Client: The target is the transcriptional regulator MntR from Methanomicrobiales: MDPIPQASYNHRLTMKEEDYLEAILNVSLTKGYAKSRDVAVELDVGPSSVGEMFAKLDKKGLVVYRKYEGVTLTESGRIIAEQVKFRHDVLVEFLEMVGVPGDIANKDACFMEHELSTVTIQKIREFVAAKKQK

The starting nanobody, numbered sequentially, is: QVQLVESGGGLVQAGGSLRLSCAASGFDISLFATRWYRQAPGKEREWVAAIMAWNDRTYYADSVKGRFTISRDNAKNTVYLQMNSLKPEDTAVYYCNVFQLDDDGEILEYWGQGTQVTVSA

The two are predicted to dock like this:
């Protein structure tokens, strides 16, 4: 039995790249694309940094970057962006459930999602879902 | 040992239906986004459908929307592609693919070997 071709290769994402994909998804919700200025505002970063990152993500096949117009997520980029966003949202919901104010919960969730394992976040999700059903 | 095995392909007349299966072994398929791709001879591989990890959200290429349905059965560790109202242009090898960003920031991707679908006029 030959192994299926493995795609785990030099496509490593930094935490910053993950944050950009999540921001692109959030900004894209209405129009299906994200302008550079909207992402810059969302992440509180400079326009040149946004352009550089869009080019990196395009080279990795996660967005389609059109200079002066912005980006759209590719199908792979959407999957990653949705994974990152879902992990973030689970953690925010958990932190708010234990009484953390929204701004602090959002900041702490961003930190936690980069440090916590998938197993831990899955267990937190299960806990949150059970509590909401009472 | 990670393995994906597609099945359910075959020959069917236009207007007919087939259900493809993608059975996973060696890992929990629910932790991965699962995608179906297809490739006709002489053409580039094209995305068909996806089901997300975690929240089970589904997405479809415009060419199959309304005709194909992707679903997951976690107890059987299997993803399905229900294909209705098949057309000759749906003829292709269909590939199952799983995709995840792991805890180390690496993109993990595994492919099945494919199953042939042939739709006759």
């Amino acid at each position: 039995m030959d192994p299926i071709p493995q795609a785990s290769y030099n496509h490593r994402l930094t935490m910053k790249e993950e944050d950009y994909l999540e921001a692109i998804l959030n900004v894209s919700l209405t129009k299906g694309y994200a302008k550079s200025r909207d992402v810059a505002v969302e992440l509180d970063v400079g326009p040149s940094s946004v352009g550089e990152m869009f080019a990196k993500l395009d080279k990795k096949g996660l967005v389609v970057y059109r200079k002066y117009e912005g980006v759209t997520l590719t199908e792979s980029g959407r999957i990653i962006a949705e994974q990152v966003k879902f992990r973030h949202d689970v953690l925010v919901e958990f932190l708010e459930m234990v009484g953390v104010p929204g701004d602090i919960a959002n900041k702490d969730a961003c930190f936690m999602e980069h440090e916590l394992s998938t197993v831990t976040i899955q267990k937190i999700r299960e806990f949150v879902a059970a509590k909401k059903q009472k | 040992q990670v393995q994906l095995v597609e099945s359910g392909g075959g020959l069917v007349q236009a207007g007919g239906s087939l259900r493809l299966s993608c059975a996973a072994s060696g890992f929990d398929i629910s932790l991965f986004a699962t995608r179906w791709y297809r490739q006709a001879p002489g053409k580039e591989r094209e995305w068909v459908a996806a089901i997300m990890a975690w929240n089970d959200r589904t997405y479809y290429a415009d060419s199959v929307k309304g005709r194909f349905t992707i679903s997951r059965d976690n107890a059987k560790n299997t993803v399905y592609l229900q294909m209705n109202s098949l057309k000759p242009e749906d003829t292709a090898v269909y590939y199952c693919n799983v995709f995840q960003l792991d805890d180390d920031g690496e993109i993990l991707e595994y492919w099945g070997q494919g199953t042939q679908v042939t739709v006759s006029a």

Consultant: Every structure and outcome here is a computed prediction, untested by experiment.

Client: The first design is L101F/D104Y, in CDR3. Leu101 packs against target Leu13 and Glu18, with a backbone hydrogen bond to Gln83; Asp104's backbone bonds to target Arg12. Real talk, is this bad news for binding?

Consultant: Yes, predicted binding suffers badly, and no reliable pose emerges. Phenylalanine may fit poorly in leucine's place, though either edit could be responsible.

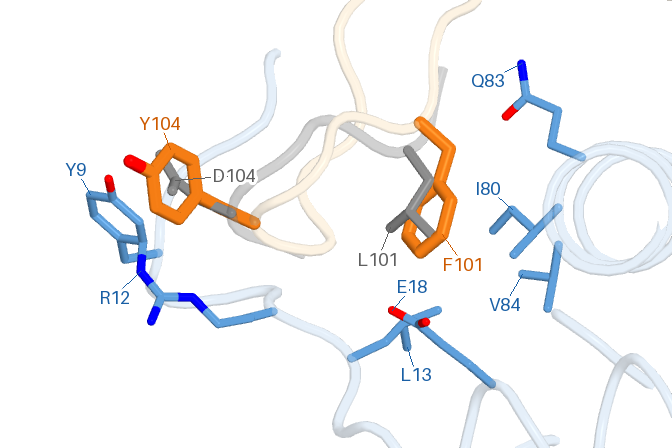
L101F/D104Y, with old side chains gray, new ones orange, and target residues including Arg12, Leu13 and Glu18 blue. The close-ups each come from a single predicted structure, whose polar contacts are dashed; only those that persist from model to model count as bonds in the text.

Client: In CDR2, Trp54 lies against target Phe86, Arg87, Thr118, Ile121 and Gln122. In CDR3, Phe99 covers target Ser76, Ile79 and Ile80. Tell me whether W54F/F99E affects binding.

Consultant: It seems to: modelled binding weakens sharply, leaving the placement uncertain. Burying a charge against the isoleucines is a plausible cause.

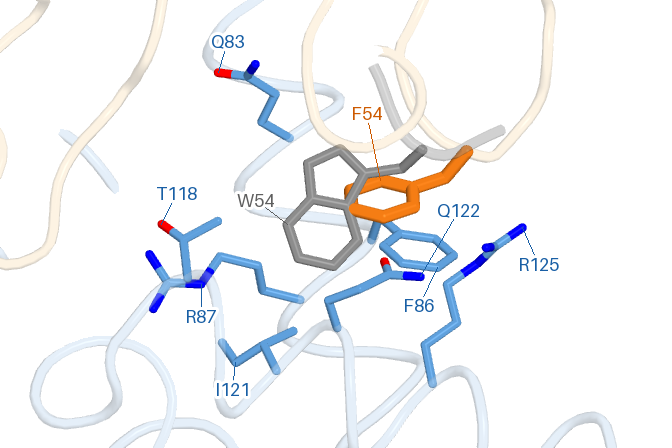
W54F beside target Phe86, Arg87 and Gln122.

Client: CDR2's Tyr59 touches target Arg78 and hydrogen-bonds to Glu82, while binder Asp104 holds target Arg12. Does Y59W/D104H show enhanced affinity over the baseline?

Consultant: No, predicted affinity is comparable, so the baseline stays. Trp59 rests on target Arg78 and Ile79, and His104 only grazes target Arg12. New packing may offset the lost hydrogen bonds.

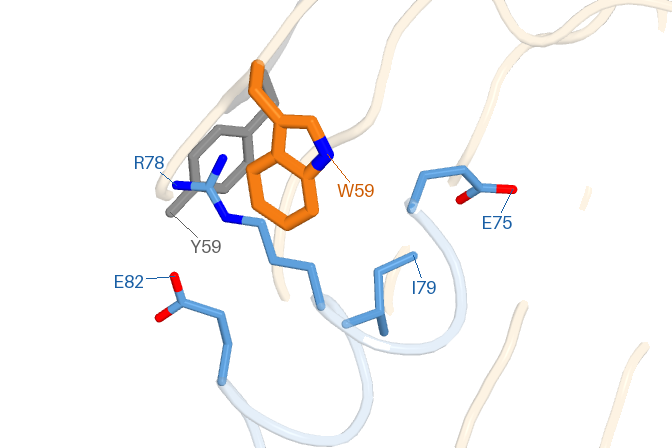
Y59W beside target Arg78, Ile79 and Glu82.

Client: L101F/Y110K replaces the leucine on target Leu13 and Glu18, and a CDR3 tyrosine brushing target Pro5 and Gln6. Is that bad news?

Consultant: Yes, computed binding suffers greatly, with no dependable pose. Two poor designs now share L101F, which casts suspicion on the ring without isolating it.

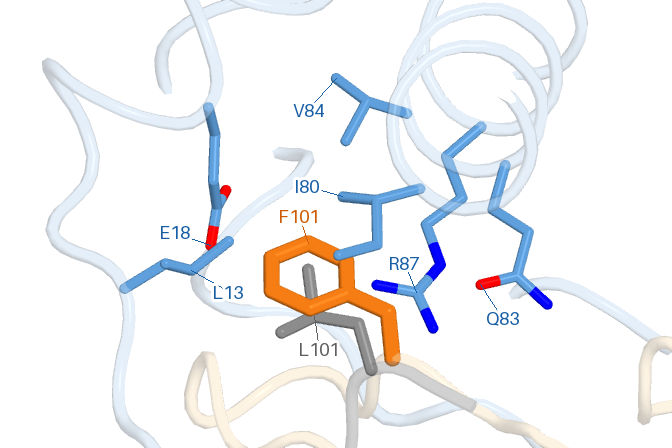
L101F among target Leu13, Glu18 and Gln83.

Client: CDR1's Ala33 touches target Ile79, and binder Trp54 covers the target's Phe86 patch. Does A33M/W54F affect binding?

Consultant: It seems to: expected binding weakens steeply, and the complex is uncertain. Methionine may be too long for the space alanine occupies.

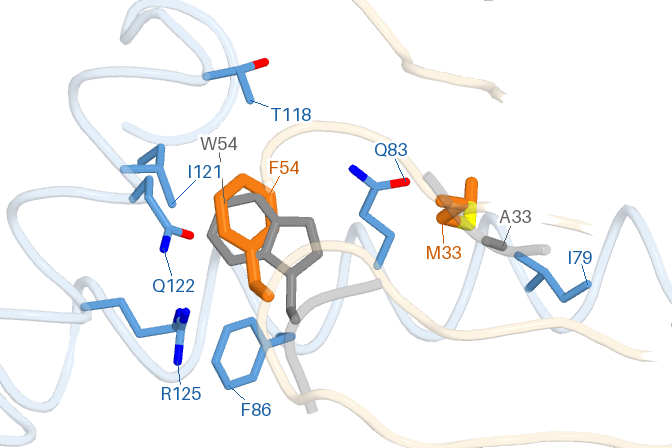
A33M/W54F with target Ile79, Phe86 and Gln122.

Client: CDR2's Asn55 meets target Phe86, and binder Leu101 meets target Leu13, Glu18 and Gln83. Does N55L/L101K enhance affinity?

Consultant: No, predicted affinity is diminished. Leu55 still touches target Phe86. Lys101 forms a salt bridge with target Glu18 but gives up Leu13 and Gln83, and binder Ile107 leaves target Ile80. The charge pair apparently cannot repay those losses.

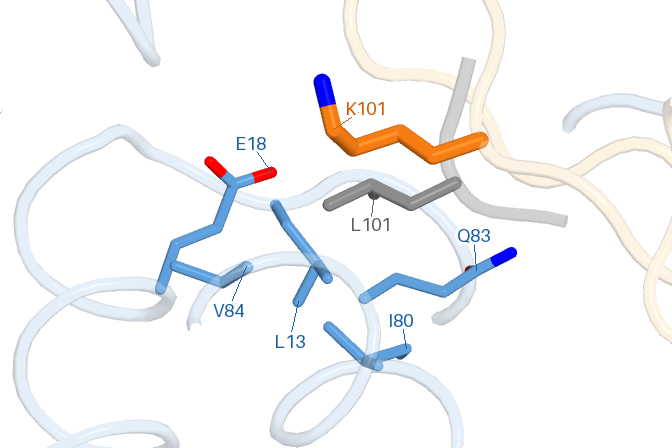
L101K near target Leu13, Glu18 and Ile80.

Client: Binder Phe99 sits on target Ser76, Ile79 and Ile80, while its neighbour Gln100 skims target Gln83. Frankly, is F99H/Q100N bad news?

Consultant: Yes, modelled binding suffers severely, without a credible pose. Histidine is smaller and more polar, so it probably covers the isoleucines less well.

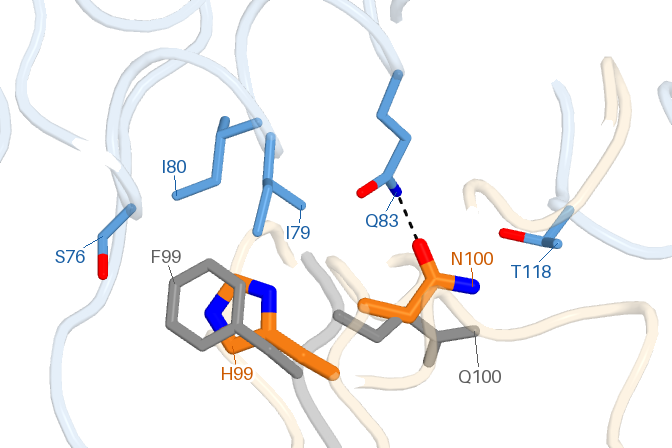
F99H/Q100N with target Ile79, Ile80 and Gln83.

Client: W54F/Q100R changes the tryptophan on the target's Phe86 patch and the glutamine skimming target Gln83. Tell me whether binding changes.

Consultant: It seems to: predicted binding improves, and this becomes the baseline. Phe54 fits against target Gln83, Phe86 and Gln122, while Arg100 hydrogen-bonds to target Thr118. Binder Ile107 also gains target Leu13. Arginine's reach may help, though neither edit is isolated. Since Phe54 is tolerated here, F99E and A33M look likelier causes of the earlier losses.

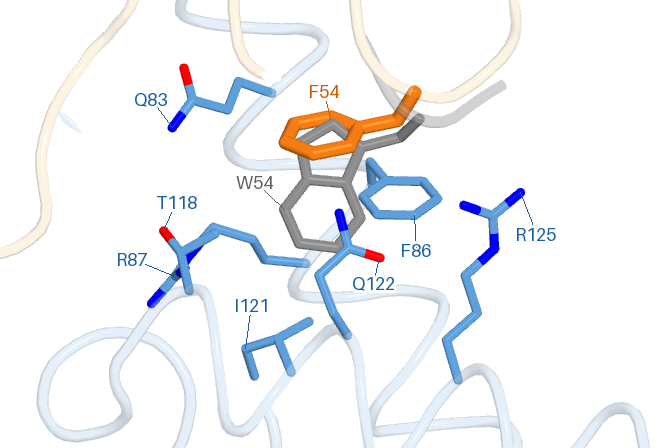
W54F among target Gln83, Phe86 and Gln122.

Client: F99D/D104E alters the ring over target Ile79 and Ile80, and the aspartate bonded to target Arg12. Is affinity enhanced over the new baseline?

Consultant: No, computed affinity is greatly diminished, and no trustworthy pose appears. Aspartate at 99 would probably shed water to face hydrocarbon, a costly exchange.

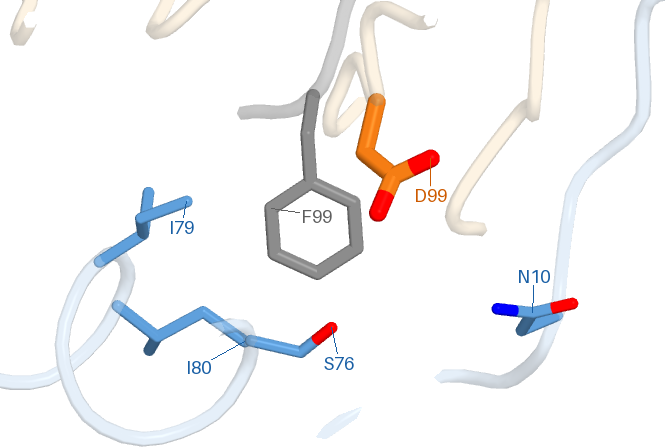
F99D, laid onto the earlier design's pose, near target Ser76, Ile79 and Ile80.

Client: F99N/D102R replaces that same ring, plus CDR3's Asp102, which has no lasting target contact. Bad news for binding?

Consultant: Yes, predicted binding suffers heavily, with the placement unresolved. Asparagine is neutral, so losing the nonpolar ring may be damaging even without a buried charge.

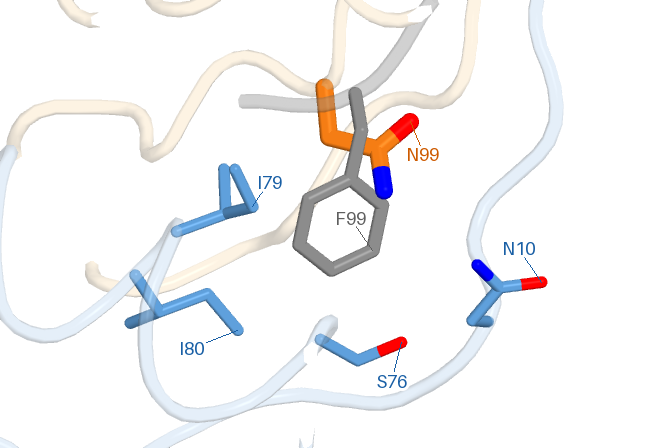
F99N beside target Ser76, Ile79 and Ile80.

Client: CDR1's Arg35 makes a salt bridge with target Glu75, hydrogen-bonds to Ser76 and touches Ile79. CDR3's Glu106 pairs with target Arg12. Tell me whether R35W/E106Y affects binding.

Consultant: It seems to: modelled binding weakens drastically, and no clear pose remains. Neutral aromatics cannot replace either salt bridge, which likely contributes.

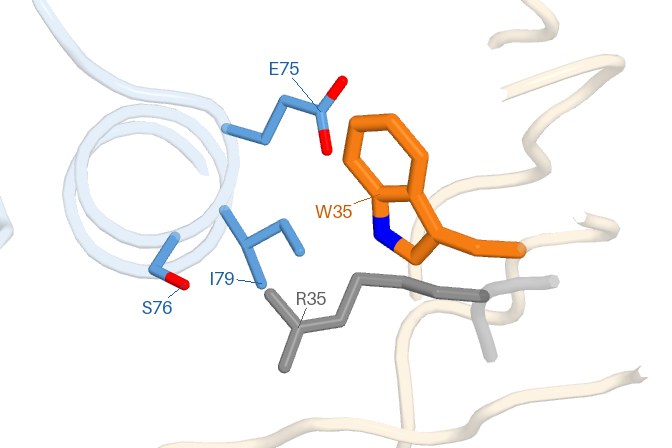
R35W beside target Glu75, Ser76 and Ile79.

Client: Binder Phe99 covers target Ile79 and Ile80, and CDR3's Glu109 bonds backbone to backbone with target Ser8. Does F99Y/E109G enhance affinity?

Consultant: No, expected affinity is much diminished, and the arrangement is uncertain. The added hydroxyl may not fit, or glycine may loosen the loop.

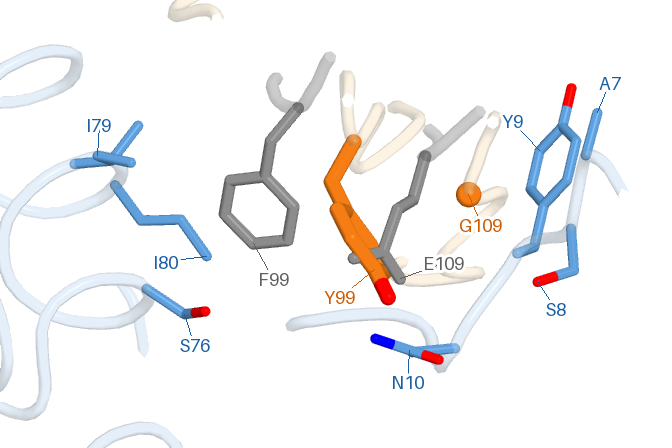
F99Y/E109G, laid onto the earlier design's pose, with target Ser8, Ile79 and Ile80.

Client: Binder Tyr59 engages target Arg78 and Glu82, and CDR3's Gly105 shares a backbone hydrogen bond with target Leu13. Real talk, is Y59F/G105L bad news?

Consultant: No, the prediction is neutral, and the baseline stays. Leu105 keeps the backbone bond and adds packing against target Leu13, Thr14, Met15 and Glu18. Phe59 loses target Glu82, and binder Arg57 sits near the like-charged target Arg78. Gains and losses may cancel.

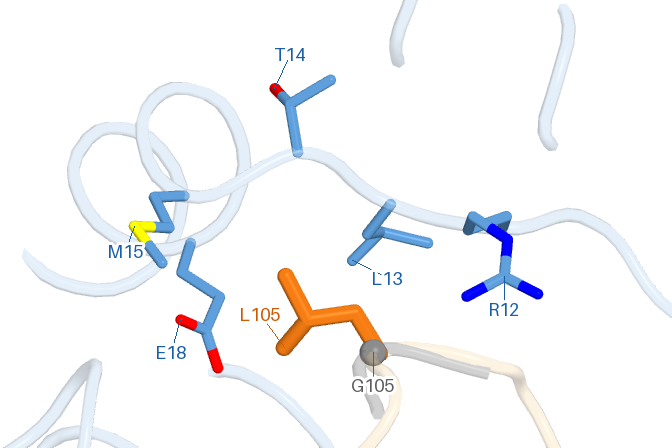
G105L with target Leu13, Thr14, Met15 and Glu18.

Client: Binder Asp102 has no stable partner, and Tyr110 now rests on target Ala7. Does D102W/Y110W affect binding?

Consultant: It seems to: predicted binding weakens. Trp102 finds no steady contact and Trp110 scarcely reaches target Ala7, although binder Asp103 gains a salt bridge with target Arg87. The extra bulk apparently buys no packing.

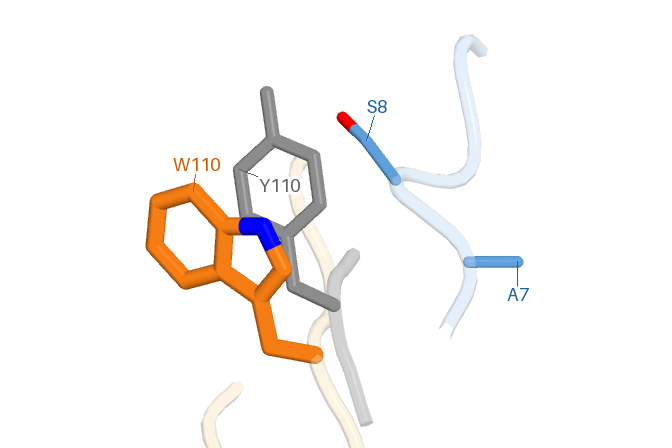
Y110W near target Ala7 and Ser8.

Client: F99M/L101N changes the ring on target Ile79 and Ile80, and the leucine on target Leu13 and Glu18. Is affinity enhanced?

Consultant: No, computed affinity is far lower, with no convincing pose. Flexible methionine may not substitute for a flat ring, and asparagine probably sacrifices leucine's nonpolar packing.

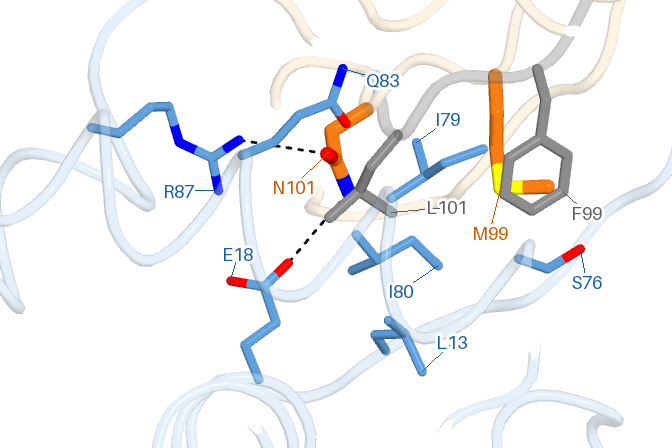
F99M/L101N with target Leu13, Glu18, Ile79 and Ile80.

Client: Neither Leu31 in CDR1 nor Ala50 in CDR2 touches the target consistently. Is L31Y/A50T bad news?

Consultant: No, good news: predicted binding rises, making this the baseline. Tyr31 leans on target Thr118, while Thr50 hydrogen-bonds to target Glu75 and touches Ile79. Binder Leu101 and Ile107 gain target Ile80 and Leu62, respectively. These additions seem to outweigh losing framework Tyr37's bond to target Glu75 and binder Tyr59's packing against target Glu82.

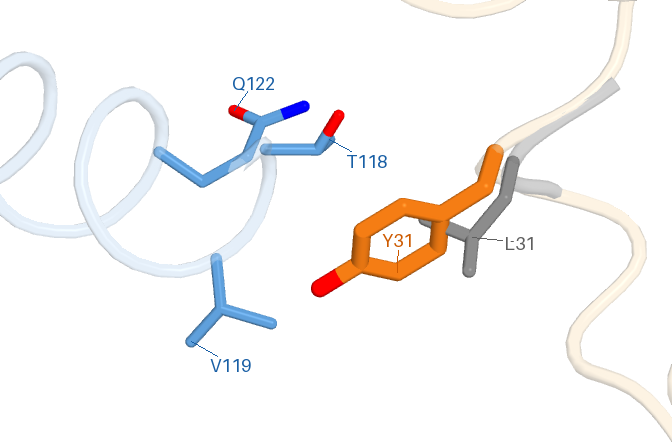
L31Y beside target Thr118, Val119 and Gln122.

Client: In this baseline, CDR2's Asn55 and Arg57 only brush target Glu82. Tell me whether N55T/R57N affects binding.

Consultant: It seems to: modelled binding improves, and both edits are kept. Thr55 rests against target Phe86, and Asn57 hydrogen-bonds to target Glu82. Binder Met52 and Tyr59 gain packing against target Arg78 and Glu82, respectively, though binder Ile107 loses target Leu13. Compact side chains may let CDR2 sit more snugly on the helix.

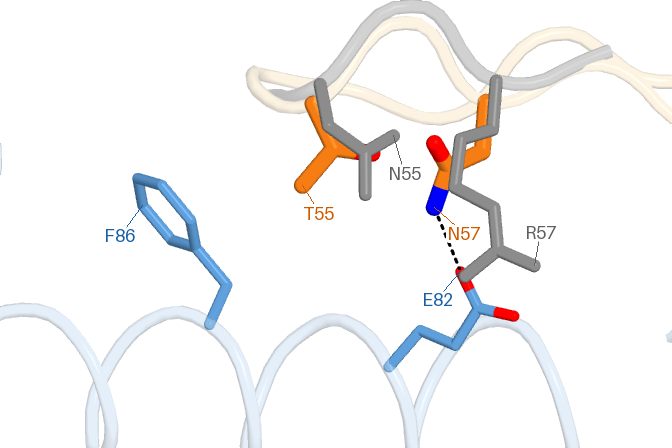
N55T/R57N with target Glu82 and Phe86.

Client: Which design is best overall?

Consultant: The one carrying L31Y/A50T/W54F/N55T/R57N/Q100R, predicted to bind far better than the start, with a confidently modelled interface: QVQLVESGGGLVQAGGSLRLSCAASGFDISYFATRWYRQAPGKEREWVATIMAFTDNTYYADSVKGRFTISRDNAKNTVYLQMNSLKPEDTAVYYCNVFRLDDDGEILEYWGQGTQVTVSA

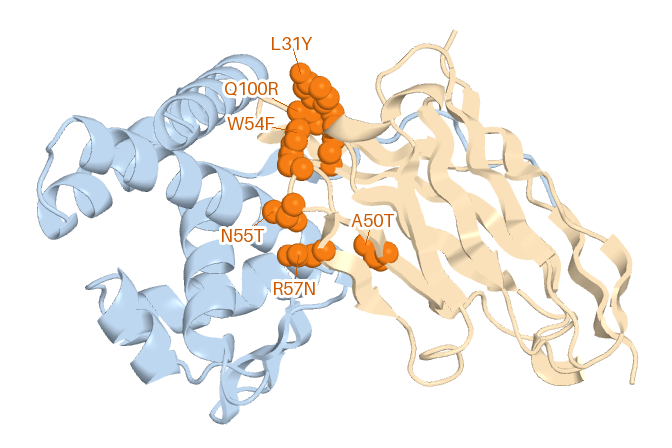
The final complex, with the target pale blue, the binder pale orange and side chains that differ from the start as orange spheres.

Client: What does this target want from a binder?

Consultant: The predictions favor nonpolar cover for target Ile79, Ile80 and Leu13, supplied by binder Phe99, Leu101, Ile107 and a small Ala33. Every design replacing Phe99 or Leu101 fares worse, although each carries a second edit.

Around that core, they favor matched polar groups: Arg35 and Thr50 for target Glu75, Asn57 and Tyr59 for target Glu82, Arg100 and Asp103 for target Thr118, and Glu106 for target Arg12. Binder Phe54 and Thr55 suit target Phe86, binder Tyr31 reaches target Thr118, and CDR3's backbone pairs with target Ser8, His11 and Leu13.

They argue against putting charged or polar side chains at 99 and 101, crowding 33 or 101, trading salt bridges for aromatics, and adding bulk that finds nothing to touch.